# Designing a nanobody against a zinc ribbon protein

The target was a zinc ribbon domain-containing protein from Desulfobacterales, possibly a single domain of it.

Target sequence: MEINFECKKCGSIFSSDVGIIKINEQTFRPDFEKPIICPECGIRTIDEVFLTELGQSQMTEATMDI

Starting nanobody, numbered sequentially along the chain like the target: EVQLVESGGGLVQPGGSLRLSCAASGGVGEREALGWFRQAPGKEREFVAAIQIKRDSTAYADSVKGRFTISADNSKNTAYLQMNSLKPEDTAVYYCAKWLYVNLDDWGQGTLVTVSS

Backbone model:
């Protein structure tokens, strides 16, 4: 699943294939199968990025049946 | 901008109880979580508990399960954290947060909880 992010470090808007998405039952935050990869900064954690408006919509679509 | 208004907290002896409140002035969406993180001196902020009011779902950190209970009043867009059997290790600043998926942009001011003899 491709999700659109903004990198907190460099501000790049990018899409990353995060693989299978699950909502963590202990935090209500997503767990991604694959790492988020900023084209400028490399691997990012979910605390090092923002979801863009597109990313928000992609997350909702990917998780609407959960 | 959403405003999270926190209340509660204070000083309590080990074994005691406290109740925190967090009101979301802008409301809480269907999939949004409202909950608490805490930060003890010299430690990173850690998850405590959360509720999805519209979905009747709750989550707890392992360290507080069985002692803390999160609940909500949907008509007031307010979550409550009942903290029982408090231990010195629970001493921290407790921050209310509201989030959807990744973005943790909405935080309360923080409420100090001190558990000490």
């Amino acid at each position: 699943m491709e999700i659109n992010f903004e990198c907190k470090k460099c501000g790049s808007i990018f899409s990353s294939d995060v693989g299978i998405i699950k909502i963590n039952e202990q935090t209500f935050r997503p767990d991604f199968e694959k790492p988020i990869i900023c084209p400028e900064c490399g691997i990012r954690t979910i605390d090092e990025v923002f979801l863009t408006e597109l990313g928000q919509s992609q997350m909702t679509e990917a998780t609407m049946d959960i | 901008e959403v405003q999270l208004v926190e209340s509660g907290g204070g000083l309590v002896q080990p074994g005691g109880s406290l109740r925190l409140s967090c009101a979301a002035s802008g409301g809480v969406g269907e999939r949004e979580a409202l909950g608490w993180f805490r930060q003890a001196p010299g430690k990173e902020r850690e998850f405590v508990a959360a509720i999805q009011i519209k979905r009747d779902s709750t989550a707890y950190a392992d360290s507080v399960k069985g002692r803390f209970t999160i609940s909500a009043d949907n008509s007031k867009n307010t979550a409550y954290l009942q903290m029982n059997s408090l231990k010195p290790e629970d001493t921290a600043v407790y921050y209310c947060a509201k989030w959807l998926y990744v973005n943790l942009d909405d935080w309360g001011q923080g409420t100090l909880v001190t558990v000490s003899s």

All structures and outcomes here were computed by structure prediction, and none was measured in an experiment.

## Trial 1: Val102→Gln

Following Val102→Gln, predicted binding was reduced relative to the starting design, which remained the reference. In CDR3, Val102 had nestled against the target's Pro30, Ile46 and Leu51, its backbone hydrogen-bonded to target Arg29. The variant could not be placed reliably, perhaps because a longer, polar side chain suited this hydrophobic pocket poorly.

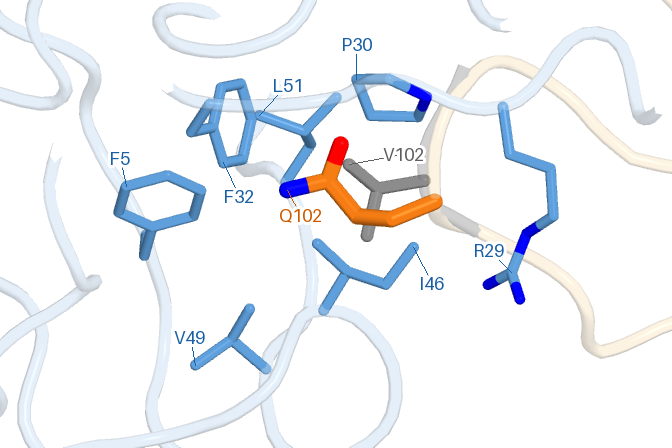
Val102→Gln near target Pro30, Ile46 and Leu51, with the old side chain gray, the new one orange and target residues blue. In every panel, a dashed line is a polar contact in that particular model; a bond that most other predictions lack is treated as absent in the text.

## Trial 2: Ala50→Val

With Ala50→Val installed, the nanobody was predicted to be a far inferior binder. Ala50, in CDR2, had rested on the target's Phe28, and the variant had no dependable binding mode. Valine branches right beside the backbone, where there may have been little room.

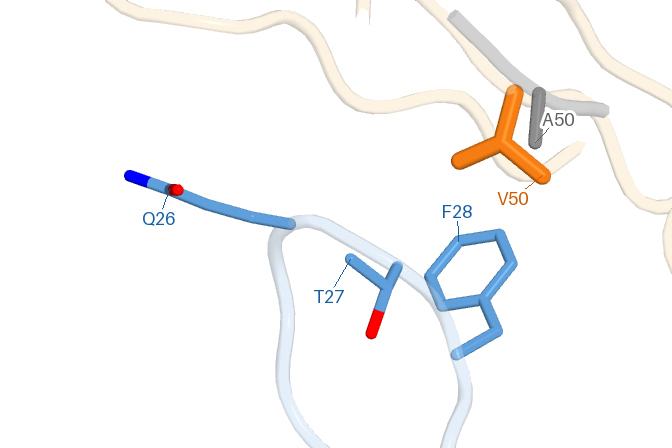
Ala50→Val with target Gln26, Thr27 and Phe28.

## Trial 3: Leu104→Lys

Leu104→Lys was a major setback for predicted binding. Leu104 of CDR3 had lain against the target's Arg29, and without it the complex became uncertain. Leucine can cover the hydrocarbon stem of an arginine, whereas lysine probably brought like charges together.

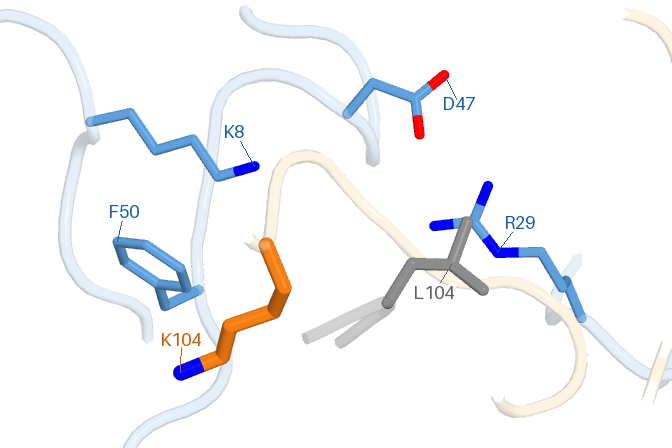
Leu104→Lys, laid onto the earlier pose, near target Lys8 and Arg29.

## Trial 4: Leu100→Met/Tyr101→Ala/Asp105→Asn

Leu100→Met/Tyr101→Ala/Asp105→Asn appeared to impair modelled binding severely, leaving no credible arrangement. Within CDR3, Leu100 had touched target Gln56, and Asp105 had grazed target Phe50. Tyr101 had spanned the target's Ile23, Leu51, Gln56, Met59 and Thr60, hydrogen-bonding to the last. Losing that ring was a plausible cause, although the replacements could not be separated.

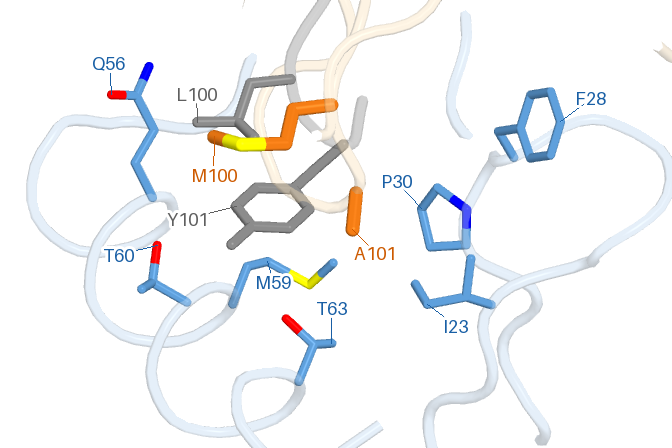
Tyr101→Ala and Leu100→Met near target Gln56, Met59 and Thr60.

## Trial 5: Tyr101→Gln/Asp105→Ser

Tyr101→Gln/Asp105→Ser was worth a look because it sharply weakened predicted binding. Again the binder's position was unresolved. Glutamine can form hydrogen bonds but lacks the broad face that tyrosine had laid against the target's helix. Removing the binder's Asp105 may also have mattered.

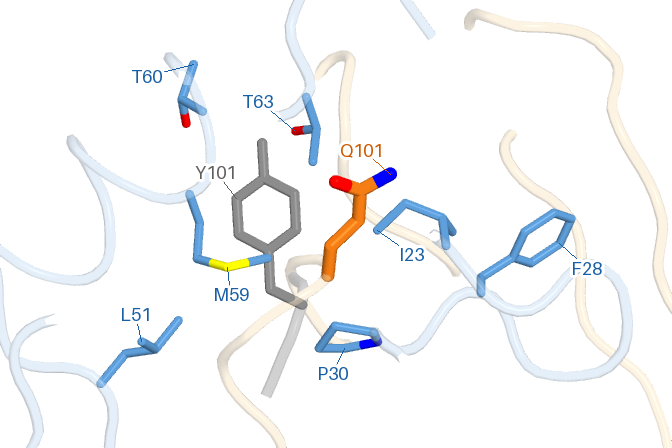
Tyr101→Gln, laid onto the earlier pose, near target Leu51, Met59 and Thr60.

## Trial 6: Val102→Glu

With Val102→Glu, the binder was expected to hold the target less firmly, and its placement was doubtful. Like glutamine, glutamate offered a polar tip to the target's Pro30, Ile46 and Leu51. Burying a charge there would probably be costly.

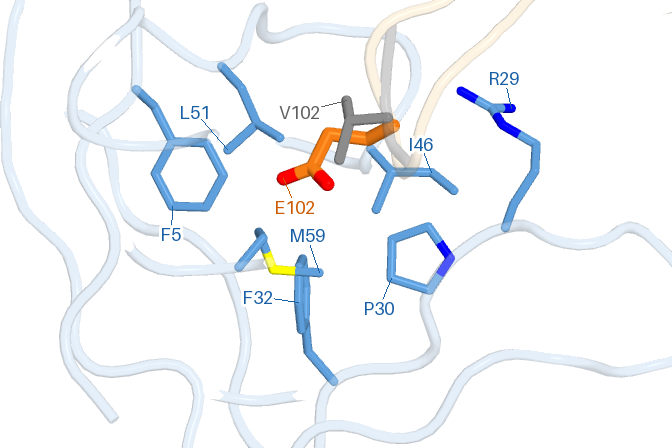
Val102→Glu among target Pro30, Ile46 and Leu51.

## Trial 7: Arg55→Met/Trp99→Tyr/Val102→Leu

Following Arg55→Met/Trp99→Tyr/Val102→Leu, computed binding was reduced, and no clear pose emerged. Arg55 in CDR2 had hydrogen-bonded to the backbone of target Ile66. Trp99 in CDR3 had bonded to the backbone of target Thr27 and leaned on target Arg29. Leucine kept position 102 hydrophobic but may have been too large, though no single replacement could be blamed.

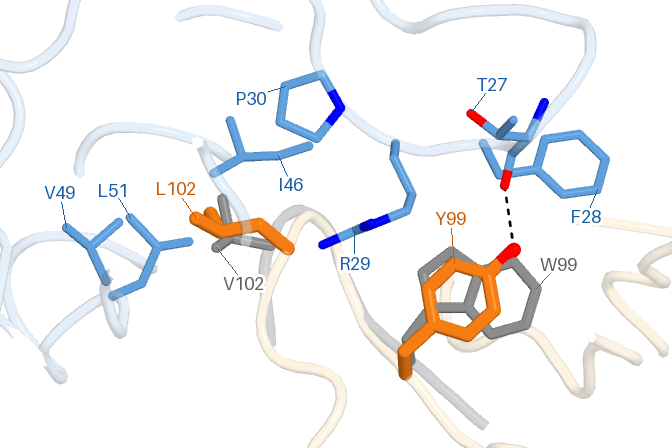
Val102→Leu and Trp99→Tyr near target Thr27, Arg29 and Pro30.

## Trial 8: Ile51→Val/Gln52→Met

With Ile51→Val/Gln52→Met installed, the nanobody was predicted to be a superior binder, and it became the reference. In CDR2, position 51 only brushed target Phe28 before and after, while Met52 took over glutamine's contact with that ring. Methionine plausibly made the better partner for an aromatic surface, but it was not tested alone. Elsewhere, binder Arg31 gained a hydrogen bond to target Thr63, and binder Trp99 lost its bond to the target's Thr27 backbone.

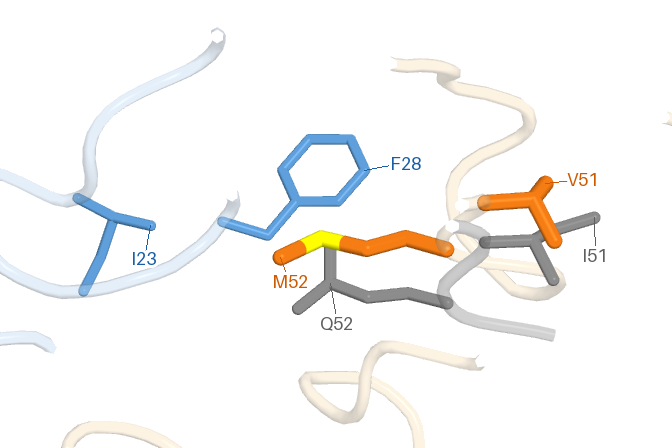
Gln52→Met and Ile51→Val with target Ile23 and Phe28.

## Trial 9: Ala50→Met/Ser57→Arg/Ala59→Ser

Ala50→Met/Ser57→Arg/Ala59→Ser was an improvement in predicted binding, and all three CDR2 replacements were carried forward. Arg57 lay against target Phe28, which serine had only skimmed. Ser59 gave up alanine's contact with that ring but stayed on target Gln26 and hydrogen-bonded to its backbone. Met50 touched both only lightly; being unbranched, it may have fitted where valine had not.

The binder's framework residues Tyr60 and Asp62 also gained hydrogen bonds to target Gln26, and its Arg31 reached target Thr60. Binder Ala33 and Trp99 lost a contact and a hydrogen bond, respectively, with target Phe28. The gain could not be assigned to one replacement.

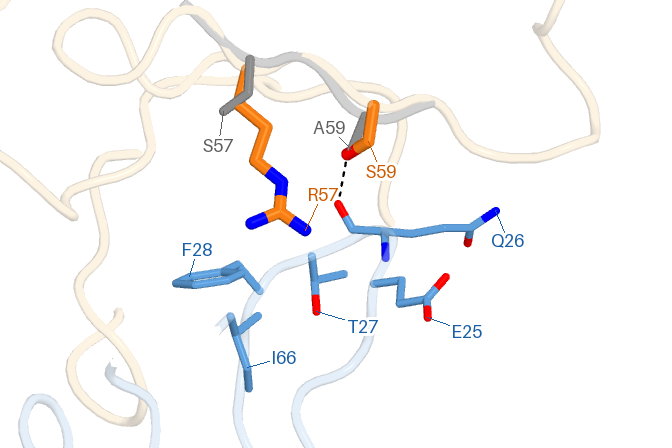
Ala59→Ser and Ser57→Arg near target Gln26 and Phe28, with the old binder laid onto the new pose.

## Trial 10: Lys54→Ile

Lys54→Ile appeared to have essentially no effect on modelled binding, so the reference kept its lysine. Neither side chain at this CDR2 position made a lasting contact with the target, which probably explained the indifference.

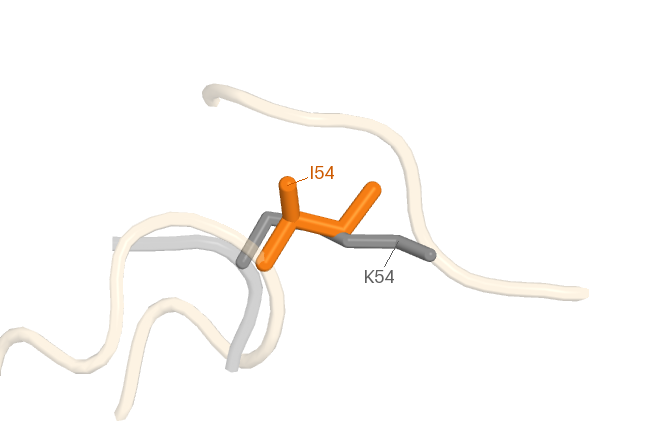
Lys54→Ile, with no target residue close enough to be drawn.

## Trial 11: Arg31→Tyr/Leu100→Met/Asp105→Thr

Arg31→Tyr/Leu100→Met/Asp105→Thr deserved attention because it greatly impaired predicted binding. Arg31 in CDR1 had hydrogen-bonded to the side chain of target Thr63 and the backbone of target Thr63 and Met64. In this reference, binder Asp105 had formed a salt bridge with target Lys8, while Leu100 still met target Gln56. Losing either charged residue might explain why the variant found no settled position.

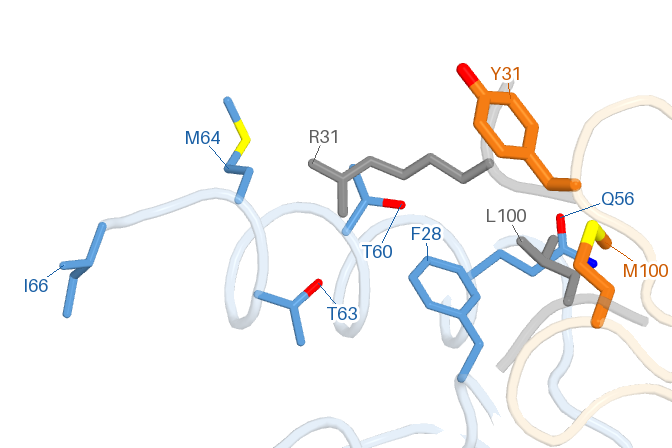
Arg31→Tyr and Leu100→Met near target Gln56, Thr63 and Met64.

## Trial 12: Met50→Ile/Val102→Met/Asp105→Met

With Met50→Ile/Val102→Met/Asp105→Met, the binder was expected to hold the target far less firmly, and the complex was poorly defined. Val102 had by now been enclosed by the target's Pro30, Phe32, Ile46, Val49 and Leu51, so methionine may have overfilled the pocket. The trial also put a branched residue at binder position 50 and removed the charge that paired with target Lys8.

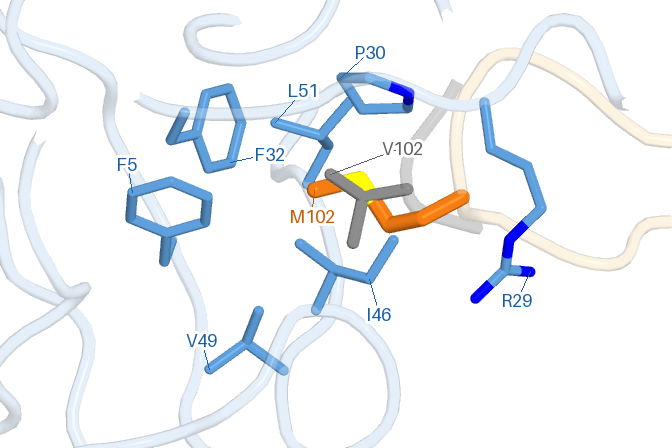
Val102→Met among target Pro30, Phe32, Ile46, Val49 and Leu51.

## Trial 13: Arg55→Glu

Following Arg55→Glu, predicted binding was enhanced, and the variant became the reference. Arginine's hydrogen bond to the backbone of target Ile66 disappeared, and glutamate found no regular partner. Binder Arg31 newly touched target Phe28, but the contacts did not clearly explain the gain.

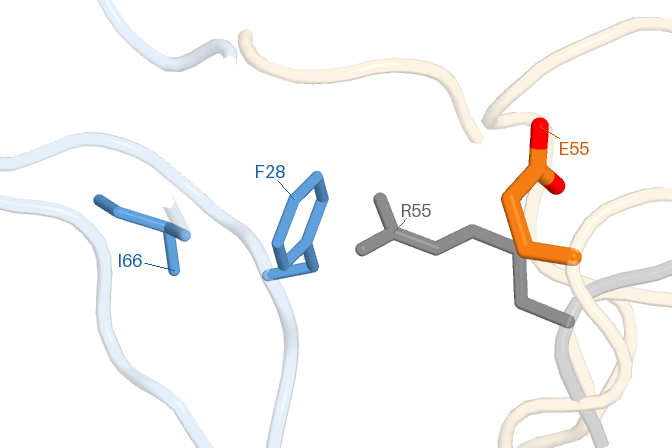
Arg55→Glu with target Phe28 and Ile66.

## Trial 14: Arg31→Ala

With Arg31→Ala installed, the nanobody was predicted to be a much poorer binder, with no trustworthy pose. Arg31 had rested on target Phe28 while hydrogen-bonding to target Thr63 and Met64 at the end of a helix. Backbone carbonyls exposed at a helix end suit a positive hydrogen-bond donor, and alanine offered neither the reach nor the chemistry.

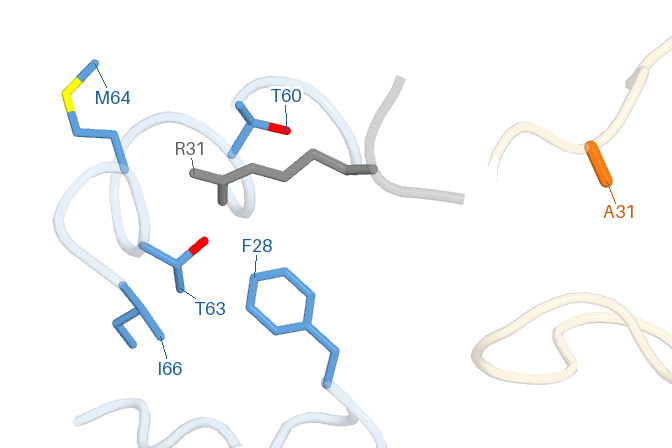
Arg31→Ala, laid onto the earlier pose, near target Phe28, Thr63 and Met64.

## Trial 15: Arg31→Phe/Ser59→Lys

Arg31→Phe/Ser59→Lys was a large setback for computed binding, and the variant could not be positioned with confidence. Phenylalanine supplied bulk but could not donate arginine's hydrogen bonds. Lysine may also have been too long to reproduce binder Ser59's bond to the backbone of target Gln26.

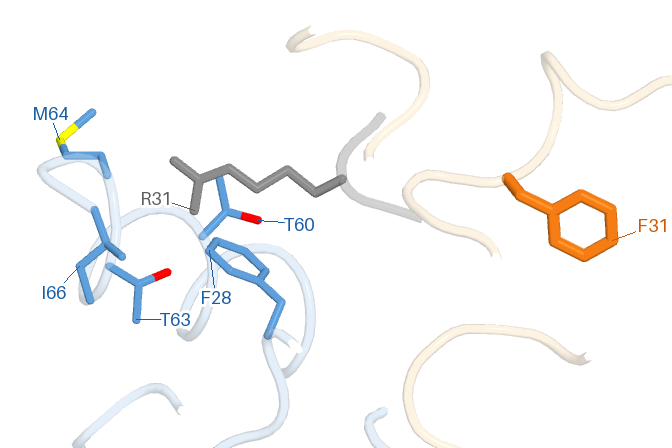
Arg31→Phe, laid onto the earlier pose, near target Phe28, Thr63 and Met64.

## Trial 16: Asn103→Phe

Asn103→Phe appeared to impair predicted binding badly. Asn103 in CDR3 had sat against the target's Phe50 and Leu51, hydrogen-bonding to the Leu51 backbone. Phenylalanine lay against target Arg29 and Asp47 instead.

The neighbouring Tyr101 and Val102 gained contacts, but binder Arg31 lost its bonds to target Thr63, and binder Asp62 lost its bond to target Gln26. This suggested that the small amide had helped align the wider interface.

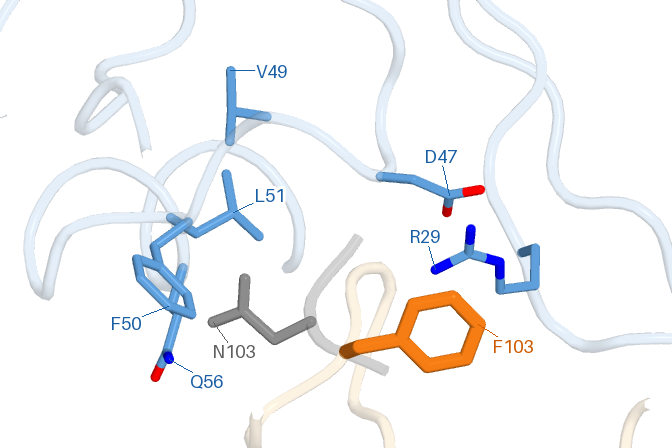
Asn103→Phe near target Arg29, Asp47, Phe50 and Leu51.

## Trial 17: Arg57→Ser

Arg57→Ser was instructive because it weakened modelled binding. Restoring the original serine removed this position's contact with target Phe28. The reversal isolated one replacement from trial 9 and suggested that arginine helped by reaching the aromatic ring.

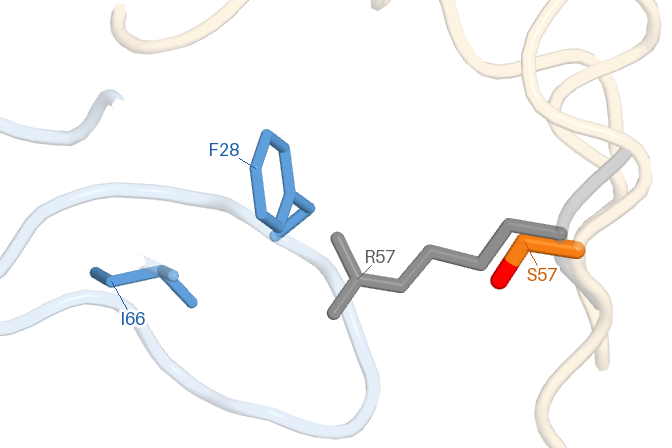
Arg57→Ser with target Phe28 and Ile66.

## Trial 18: Tyr101→Ser/Asn103→Gly/Asp105→Pro

With Tyr101→Ser/Asn103→Gly/Asp105→Pro, the binder was expected to hold the target much less firmly, and no convincing complex formed. CDR3 lost the ring that had covered target Phe28, Pro30, Leu51, Met59 and Thr60, the amide bonded to target Leu51, and the charge paired with target Lys8. Glycine and proline may also have reshaped the loop.

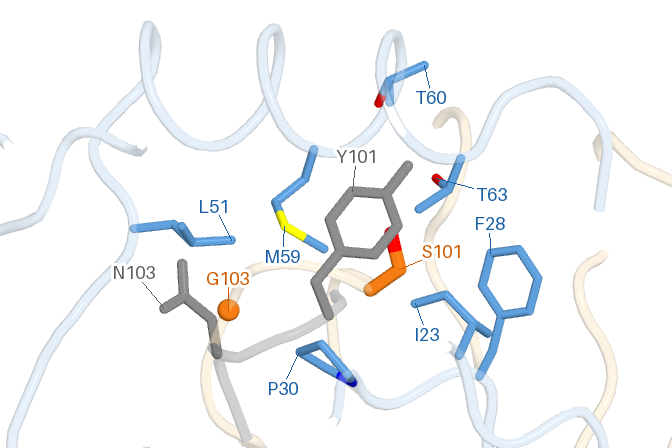
Tyr101→Ser and Asn103→Gly, laid onto the earlier pose, near target Pro30, Leu51 and Thr60.

## Trial 19: Met50→Ile/Ser59→Pro/Leu104→Pro

Following Met50→Ile/Ser59→Pro/Leu104→Pro, predicted binding was greatly reduced, and the pose was uncertain. Isoleucine again brought branching to position 50. The prolines displaced the serine bonded to target Gln26 and the leucine covering target Arg29, and either could have distorted the backbone. The individual effects remained unknown.

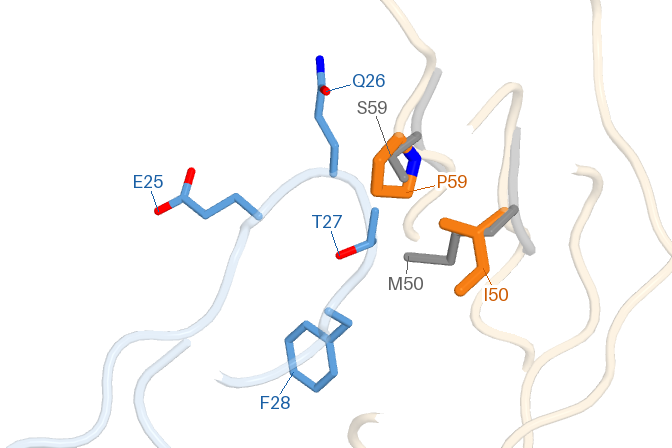
Ser59→Pro and Met50→Ile, laid onto the earlier pose, near target Gln26 and Phe28.

## The best design

The best design came from trial 13 and carried Ala50→Met/Ile51→Val/Gln52→Met/Arg55→Glu/Ser57→Arg/Ala59→Ser, all in CDR2. It was predicted to bind far better than the start, with a confidently modelled interface.

Final sequence: EVQLVESGGGLVQPGGSLRLSCAASGGVGEREALGWFRQAPGKEREFVAMVMIKEDRTSYADSVKGRFTISADNSKNTAYLQMNSLKPEDTAVYYCAKWLYVNLDDWGQGTLVTVSS

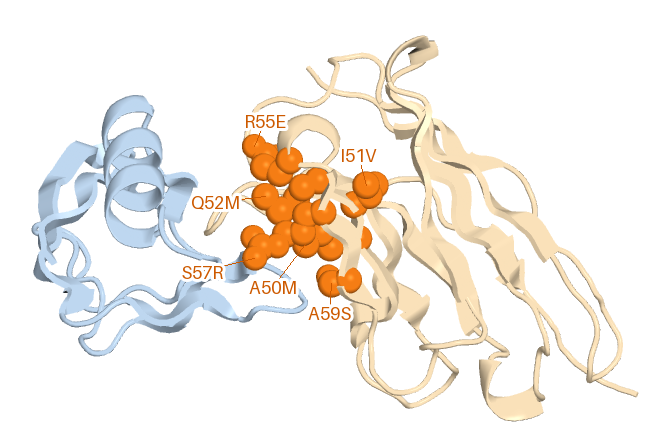
The final complex, with the target pale blue, the binder pale orange and side chains that differ from the start as orange spheres.

## What this target wants from a binder

The predictions favored keeping the binder's core contacts: Arg31 donating hydrogen bonds at the target's helix end, compact Val102 in its hydrophobic pocket, Asn103 bonded to the target's Leu51 backbone, and nonpolar Leu104 on target Arg29. Single replacements supported each. The binder's aromatic Tyr101 and Trp99, its Leu100 and its acidic Asp105 also seemed worth keeping, although they were changed only in combinations.

Around target Phe28, the predictions favored long side chains able to cover the ring, namely Arg57 and, less certainly, Met52. Target Gln26 suited polar partners such as binder Ser59 and Asp62. Glutamate was preferred to arginine at binder position 55, for unclear reasons.

The predictions argued against early-branching side chains at binder position 50, polar or longer ones at 102, a bulky ring at 103, a positive charge at 104, and any loss of Arg31.